# Design review: a nanobody against a Bacillaceae DUF2524 family protein

Target, a DUF2524 family protein from Bacillaceae: MNTNSIAHTLNRVQETIDFALNELMEVKIVRENDPTDYALAQKQLDDLTIELETLIEDSPIEERASLIEAQEKIREVQETMVRGI

Starting nanobody, numbered sequentially along the chain: QVQLQESGGGLVQAGGSLRLSCAASGTTDDIVITGWYRQAPGKERELVAGIIYSGNTSYADSVKSRFTISRDNAKNTVYLQMNSLKPEDTAVYYCAAWLLRNLRNPYWGQGTQVTVSS

The predicted pose of the binder on its target:
Amino acid sequence: MNTNSIAHTLNRVQETIDFALNELMEVKIVRENDPTDYALAQKQLDDLTIELETLIEDSPIEERASLIEAQEKIREVQETMVRGI
Amino acid sequence: QVQLQESGGGLVQAGGSLRLSCAASGTTDDIVITGWYRQAPGKERELVAGIIYSGNTSYADSVKSRFTISRDNAKNTVYLQMNSLKPEDTAVYYCAAWLLRNLRNPYWGQGTQVTVSS
Repeated sequence: MNTNSIAHTLNRVQETIDFALNELMEVKIVRENDPTDYALAQKQLDDLTIELETLIEDSPIEERASLIEAQEKIREVQETMVRGI
Repeated sequence: QVQLQESGGGLVQAGGSLRLSCAASGTTDDIVITGWYRQAPGKERELVAGIIYSGNTSYADSVKSRFTISRDNAKNTVYLQMNSLKPEDTAVYYCAAWLLRNLRNPYWGQGTQVTVSS
């Protein structure tokens, strides 16, 4: 069993947030983007939210703080992708 | 908790160049996007350039190829190099910074005036 599965998931979260921030900047800030990539970023954030819910339930309480923080970061990005900056 | 100070504005003839600086202070670790906006008299504030913490940049069509945004992480400063300036670039230029934990409410600087004469 990979004891670093939390770390791998958090790394994927950070990479997906970077992707989403780039798409957000392109479409919301400078009005240029590939709409397919914007939708892909939204889908990946949705998928990670579900994965984090499972990982939180499967983790000891003392290890949940970073996972919950990751969910909060994703939520902020998702809300901004809908509402705009 | 974040303060932004713009500098580098002034009067310049058409065809000239200016470099604007946006120095950030305070709790700057969470800044993920910095953007430059401008507002000309009687017009709405418009975004001209943005940069994310990983280095990717984007530009409005009206300034593409003439303006360059860049970041010096050691100084917590974002720059806007403005070349081939035109009278229509005349505006107050503002920097804005977005923190990851609240992307809806950026911090704003006070603005710096850029005036391009014919």

All structures and binding outcomes here were computed, with no experimental measurements behind them.

## 1. Tyr59→Trp, Trp98→Ala, Arg104→Asp

The Tyr59→Trp, Trp98→Ala and Arg104→Asp mutant's engagement with the target was predicted to fade. In CDR3, Asp104 turned a like-charge pairing with target Arg83 into a salt bridge, but Ala98 gave up the packing on target Ile85. In CDR2, Trp59 made no lasting contact and Tyr53 lost its hydrogen bond to target Asp18. These losses apparently outweighed the better charge match.

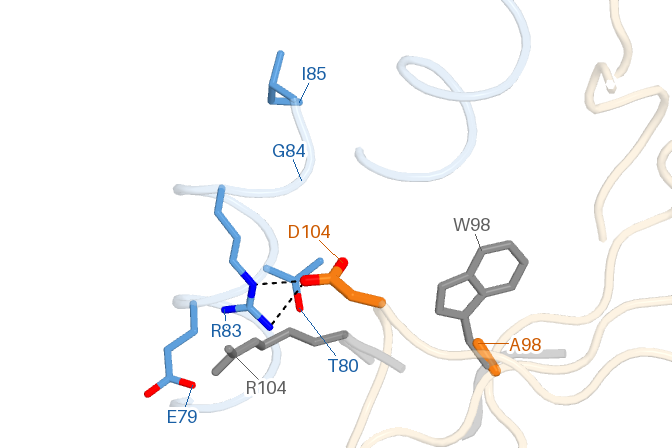
Arg104→Asp and Trp98→Ala near target Arg83 and Ile85, with old side chains gray, new ones orange and target residues blue. Only one of the repeated predictions is pictured each time, with dashes for its possible hydrogen bonds; some don't hold up in repeat predictions, and the text doesn't count them.

## 2. Val32→Ile, Thr57→Val

With Val32→Ile and Thr57→Val, affinity was expected to decrease. CDR1 residue 32 rested against target Leu21 either way. In CDR2, Thr57 had grazed target Met25 and Glu26, while valine, lacking the hydroxyl, grazed only Met25. Such small contact changes did not explain the decline.

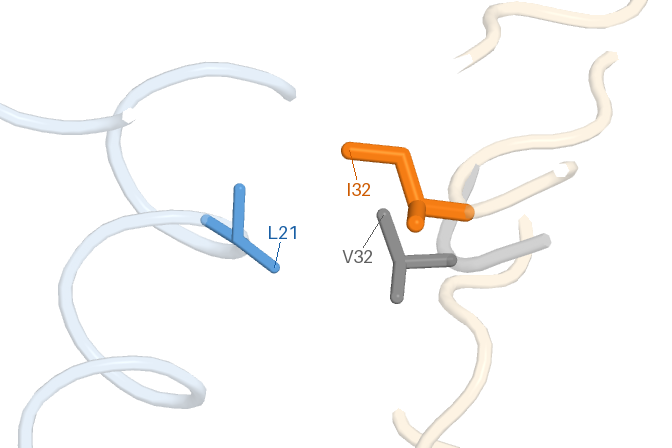
Val32→Ile beside target Leu21.

## 3. Tyr53→Met, Leu100→Arg

With Tyr53→Met and Leu100→Arg applied, modelled binding was reduced. Binder Tyr53 had hydrogen-bonded to target Gln14 and Asp18 and lain against Asp18 and Leu21; methionine, without ring or hydroxyl, kept none of this. In CDR3, Arg100 still met target Lys73 but brought positive charges together. Either mutation could have hurt.

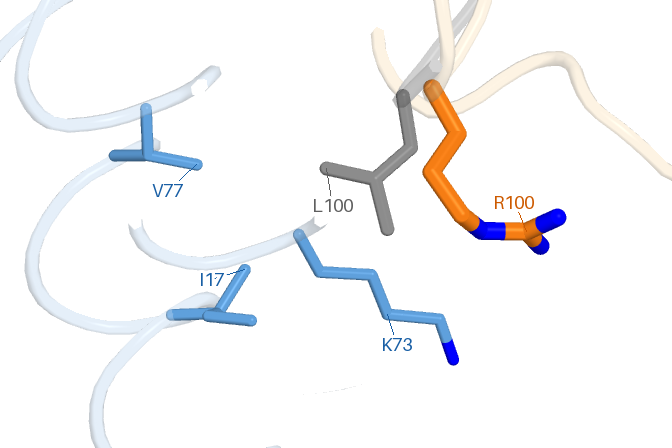
Leu100→Arg near target Ile17, Lys73 and Val77.

## 4. Tyr59→Phe, Arg101→Phe, Leu103→Ile

For Tyr59→Phe, Arg101→Phe and Leu103→Ile, predicted binding was lower. Binder Phe101 gained packing against target Glu72 and Lys73, while Phe59 stayed peripheral. Binder Leu103, however, had covered target Glu76, Val77 and Thr80, and isoleucine retained only Thr80, perhaps because its β-branched shape fitted that helix less well. Binder Arg104 also lost its packing against target Arg83.

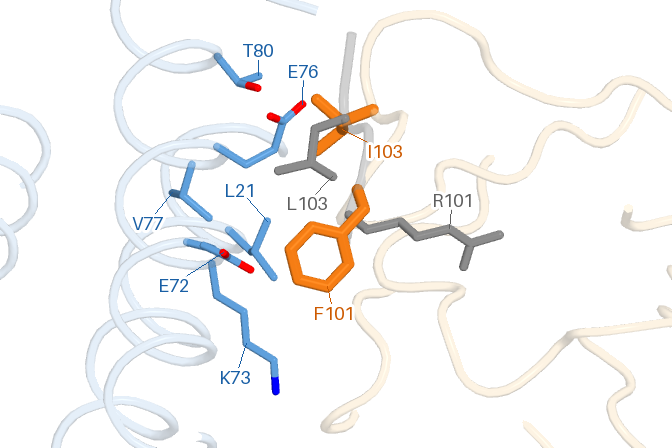
Leu103→Ile and Arg101→Phe near target Glu72, Lys73, Glu76, Val77 and Thr80.

## 5. Ser58→Gly, Arg104→Ser

The Ser58→Gly and Arg104→Ser mutant's engagement was predicted to remain about steady, and neither mutation was kept. In CDR2, Gly58 gave up serine's hydrogen bond to target Glu26 and its packing on Met25. Binder Ser104 removed the positive charge beside target Arg83, so a loss and a gain may have cancelled.

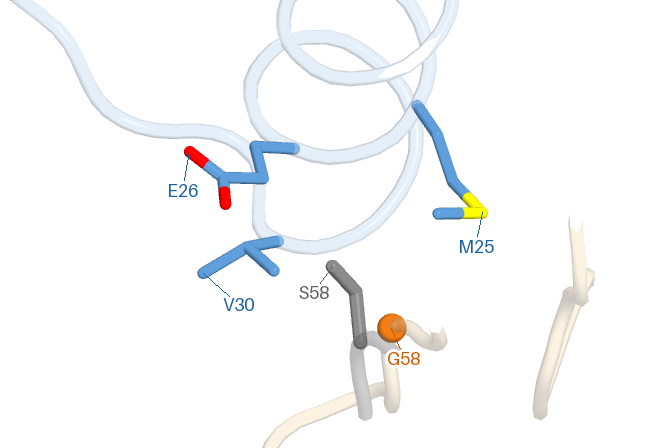
Ser58→Gly near target Met25, Glu26 and Val30.

## 6. Val32→Ile, Ser58→Thr, Arg101→Tyr

With Val32→Ile, Ser58→Thr and Arg101→Tyr, affinity was expected to fall. Binder Ile32 stayed on target Leu21, and Tyr101 reached target Glu72. Binder Thr58 pressed against target Met25, Glu26 and Ile29 but lacked serine's hydrogen bond. The added packing did not improve the mutant, and no single cause stood out.

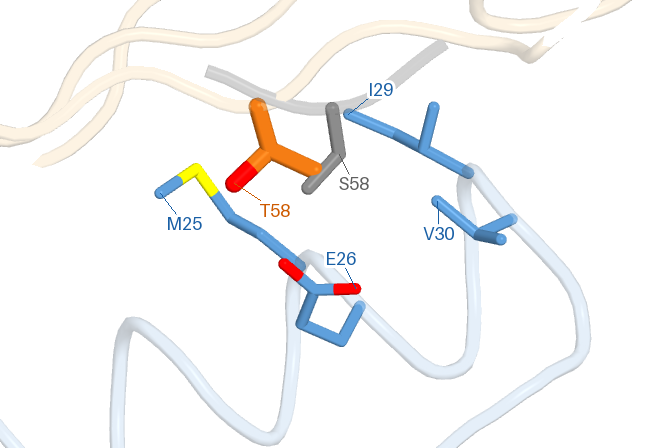
Ser58→Thr near target Met25, Glu26, Ile29 and Val30.

## 7. Arg101→Lys, Leu103→Met

With Arg101→Lys and Leu103→Met applied, modelled binding was greatly enhanced, and this mutant became the parent sequence. Binder Lys101, like arginine, only brushed target Glu76. Flexible Met103 traded packing on target Glu76 and Val77 for Leu21 while keeping Thr80, thereby spanning both helices. Yet binder Tyr53 lost its hydrogen bonds, so the contacts did not account for so large a gain.

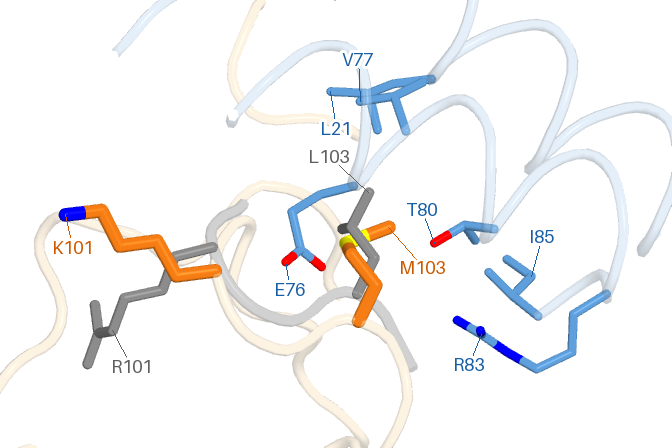
Leu103→Met and Arg101→Lys near target Leu21, Glu76, Val77 and Thr80.

## 8. Asn56→Arg, Met103→Asp

For Asn56→Arg and Met103→Asp, computed binding was lower. In CDR2, the longer Arg56 settled against target Asp18 and Asn22. Binder Asp103 formed a salt bridge with target Arg83, but sat near the negative Glu79 and abandoned Leu21 and Thr80. A charge was probably a poor substitute for that nonpolar packing.

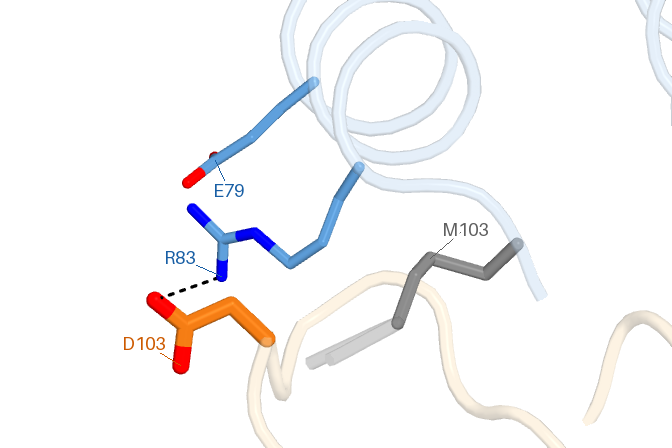
Met103→Asp near target Glu79 and Arg83, with the old binder laid onto the new pose.

## 9. Ser54→Thr, Arg104→Gly

The Ser54→Thr and Arg104→Gly mutant's engagement was predicted to intensify, and both mutations joined the parent sequence. In CDR2, threonine, larger by a methyl group, packed against target Asp18, which serine had only skimmed. Neighbouring Tyr53 regained its hydrogen bonds to target Gln14 and Asp18, and Gly104 removed the like charge beside target Arg83. Both mutations plausibly contributed.

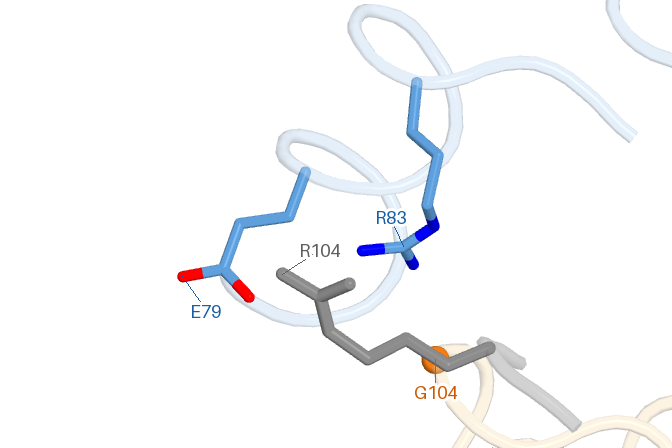
Arg104→Gly near target Glu79 and Arg83.

## 10. Ile52→Leu, Tyr59→Asn, Asn105→Thr

With Ile52→Leu, Tyr59→Asn and Asn105→Thr, affinity was expected to decrease. In CDR2, Leu52 kept isoleucine's contacts with target Leu21, Asn22 and Met25, and Asn59 remained marginal. CDR3 residue 105 had no stable contact either way. The cost may have been indirect: binder Ile33 and Tyr53 lost packing on target Leu21, as did Met103 on target Glu76.

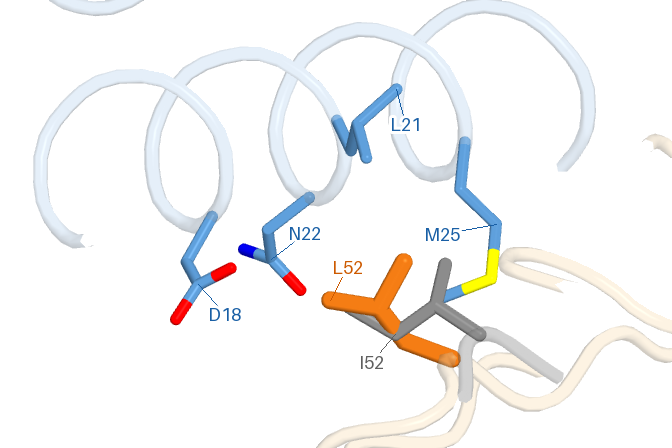
Ile52→Leu near target Asp18, Leu21, Asn22 and Met25.

## 11. Thr54→Pro, Met103→Leu

With Thr54→Pro and Met103→Leu applied, modelled binding was sharply reduced. Binder Pro54 left target Asp18, and Tyr53 lost its hydrogen bonds, suggesting that proline's rigid backbone disturbed CDR2. Binder Leu103 held target Leu21, Val77 and Thr80 but lacked the packing and backbone hydrogen bond that methionine made with Glu76 in the parent sequence.

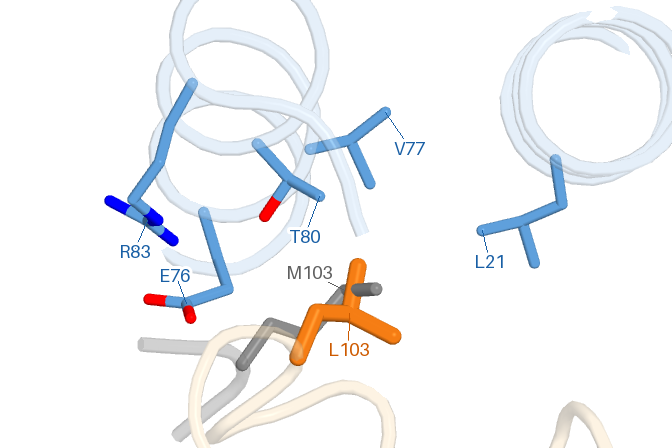
Met103→Leu near target Leu21, Glu76, Val77 and Thr80.

## 12. Ile52→Leu, Tyr59→Asn, Met103→Leu

For Ile52→Leu, Tyr59→Asn and Met103→Leu, predicted binding was lower. Both leucines preserved their predecessors' contacts, including the backbone hydrogen bond to target Glu76, and binder Asn59 only grazed target Val30. As in mutant 10, binder Ile33 and Tyr53 lost packing on target Leu21, which cast suspicion on the shared mutations without separating them.

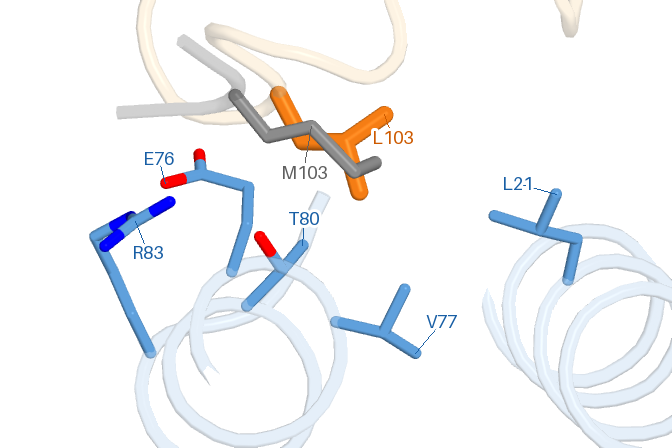
Met103→Leu among target Leu21, Glu76, Val77, Thr80 and Arg83.

## 13. Tyr53→Asp, Leu100→Arg

The Tyr53→Asp and Leu100→Arg mutant's engagement was predicted to fade severely. The complex could not be modelled reliably, so its contacts were unknown. Judging from the parent sequence, aspartate would have faced the negative target Asp18 and arginine the positive target Lys73, inviting repulsion at both sites.

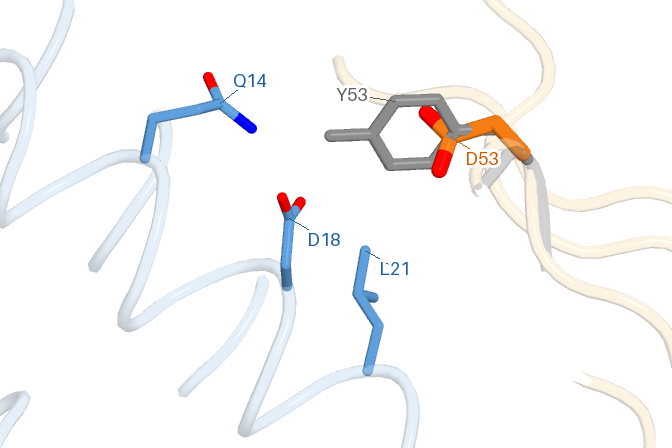
Tyr53→Asp near target Gln14, Asp18 and Leu21, with the mutant laid onto the parent's pose.

## 14. Leu100→Arg, Lys101→Val

With Leu100→Arg and Lys101→Val, affinity was expected to drop steeply. The nanobody shifted: Arg100 left target Lys73 for a salt bridge with Glu76 and a hydrogen bond to Thr80, while Val101 brushed target Arg83. Packing grew around target Ile29 and Val30, but binder Val32 and Ile33 came off target Leu21. The new bonds apparently could not repay that displacement.

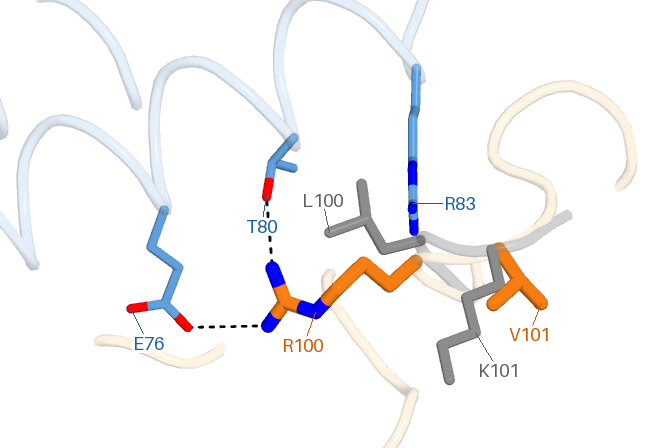
Leu100→Arg and Lys101→Val near target Glu76, Thr80 and Arg83, with the old binder laid onto the new pose.

## 15. Ile33→Arg, Ile51→Leu

With Ile33→Arg and Ile51→Leu applied, computed binding was greatly reduced, and no dependable pose emerged. Ile33 in CDR1 had rested on target Leu21 and Met25, whereas Ile51 in CDR2 scarcely reached Met25. Placing a long, charged side chain on that hydrophobic patch seemed the likelier cause.

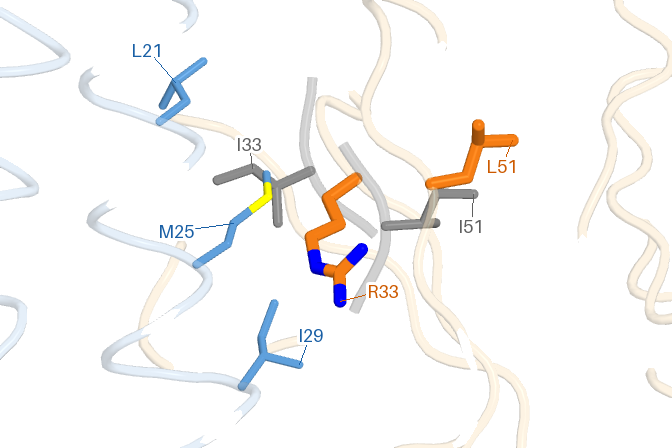
Ile33→Arg and Ile51→Leu near target Leu21, Met25 and Ile29.

## 16. Ile52→Leu, Lys101→Leu, Met103→Leu

For Ile52→Leu, Lys101→Leu and Met103→Leu, predicted binding was higher, and all three entered the parent sequence. Binder Leu101 packed against target Lys73, whose aliphatic stem can accommodate a nonpolar neighbour; lysine had made only glancing contacts. Binder Leu103 preserved methionine's contacts, while Leu52 lost packing on target Met25. Comparison with mutant 12 pointed to gaining Leu101, retaining Tyr59, or both.

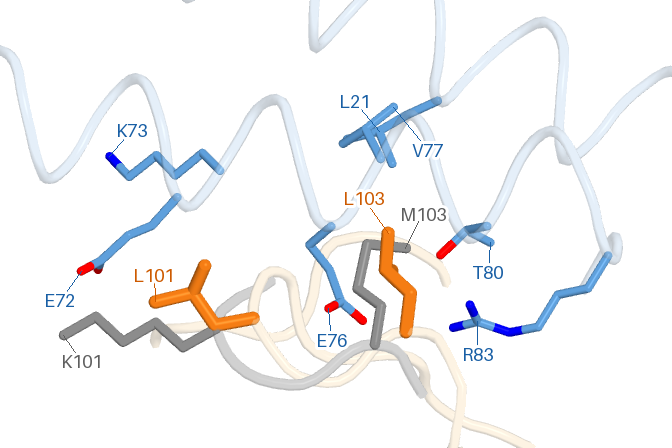
Met103→Leu and Lys101→Leu near target Leu21, Lys73, Glu76, Val77 and Thr80.

## 17. Ile33→Pro, Ser58→His

The Ile33→Pro and Ser58→His mutant's engagement was predicted to fade sharply, and its placement on the target was uncertain. Proline may have distorted CDR1 where Ile33 had met target Met25. The bulkier histidine may have crowded target Met25, Glu26 and Ile29, which serine touched lightly in the parent sequence.

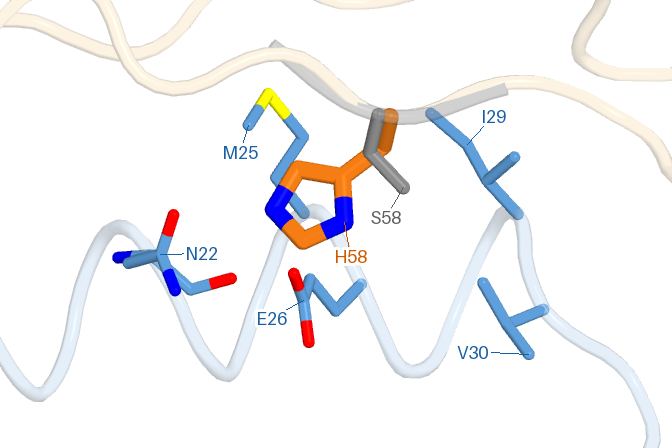
Ser58→His near target Met25, Glu26 and Ile29, with the mutant laid onto the parent's pose.

## 18. Thr54→Ser, Gly104→Arg

With Thr54→Ser and Gly104→Arg, affinity was expected to decrease greatly. Binder Ser54 loosened the contact with target Asp18, and Arg104 again put a positive charge against target Arg83. This reversal of mutant 9 supported the value of Thr54 and Gly104 together, without showing which mattered more.

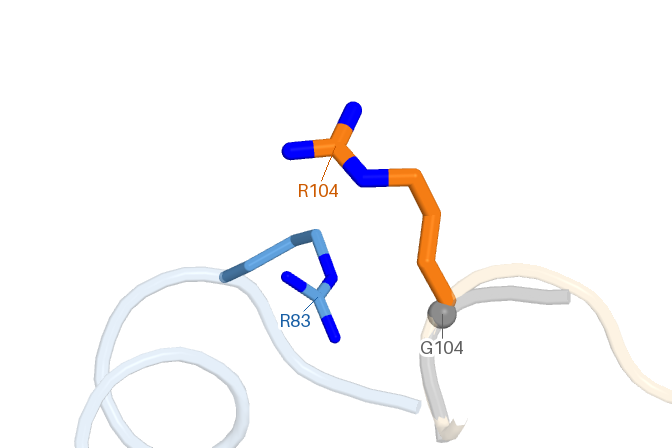
Gly104→Arg beside target Arg83.

## 19. Thr54→Ser, Trp98→Arg

With Thr54→Ser and Trp98→Arg applied, modelled binding was reduced. Binder Ser54 lost contact with target Asp18, and Ile33 no longer packed against target Met25. Binder Arg98 still reached target Ile85, although a charged side chain probably suited that nonpolar residue less well than tryptophan's broad ring.

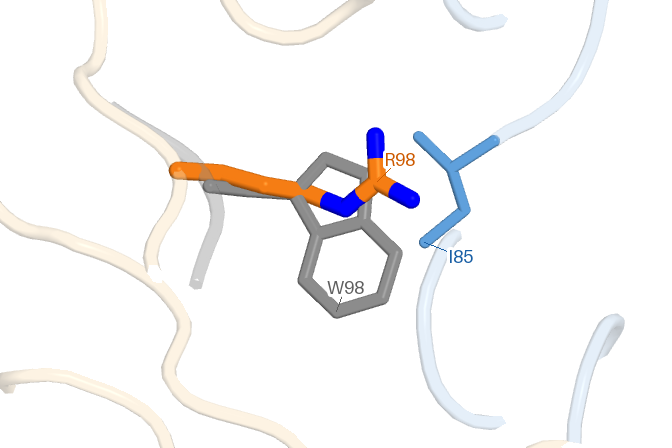
Trp98→Arg beside target Ile85.

## The best design and what the target favored

Mutant 16 was the best overall, with a confidently modelled interface and far better predicted binding than the starting nanobody. It carried Ile52→Leu, Ser54→Thr, Arg101→Leu and Arg104→Gly, with position 103 back at leucine.

Final sequence: QVQLQESGGGLVQAGGSLRLSCAASGTTDDIVITGWYRQAPGKERELVAGILYTGNTSYADSVKSRFTISRDNAKNTVYLQMNSLKPEDTAVYYCAAWLLLNLGNPYWGQGTQVTVSS

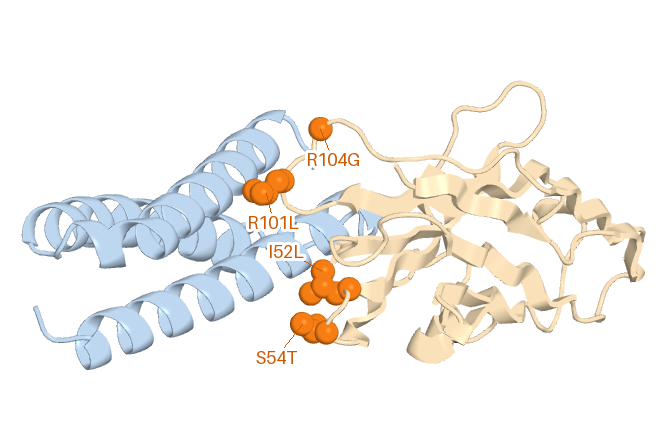
The final complex, with the target pale blue, the binder pale orange and side chains that differ from the start as orange spheres.

The predictions favored nonpolar coverage of both target helices. Binder Val32, Ile33 and Leu52 covered target Leu21 and Met25, framework Leu47 met target Lys28 and Ile29, and Trp98 lay on target Ile85. Leucines at binder positions 100 and 101 suited target Lys73, while leucine or methionine at 103 linked target Leu21 with Glu76, Val77 and Thr80. At the polar edge, the preferred binder residues were Tyr53, hydrogen-bonding to target Gln14 and Asp18, Thr54 against Asp18, and Asn56, hydrogen-bonding to target Asn22. A small, uncharged residue at 104 appeared to suit target Arg83.

The predictions disfavored mutants that put charges at binder positions 33, 98, 100 or 103, introduced proline at 33 or 54, or replaced Tyr53, Thr54 or Tyr59. Because every mutant combined mutations, each of these preferences remained an inference. No mutant that gained a salt bridge at the expense of hydrophobic packing was predicted to bind better.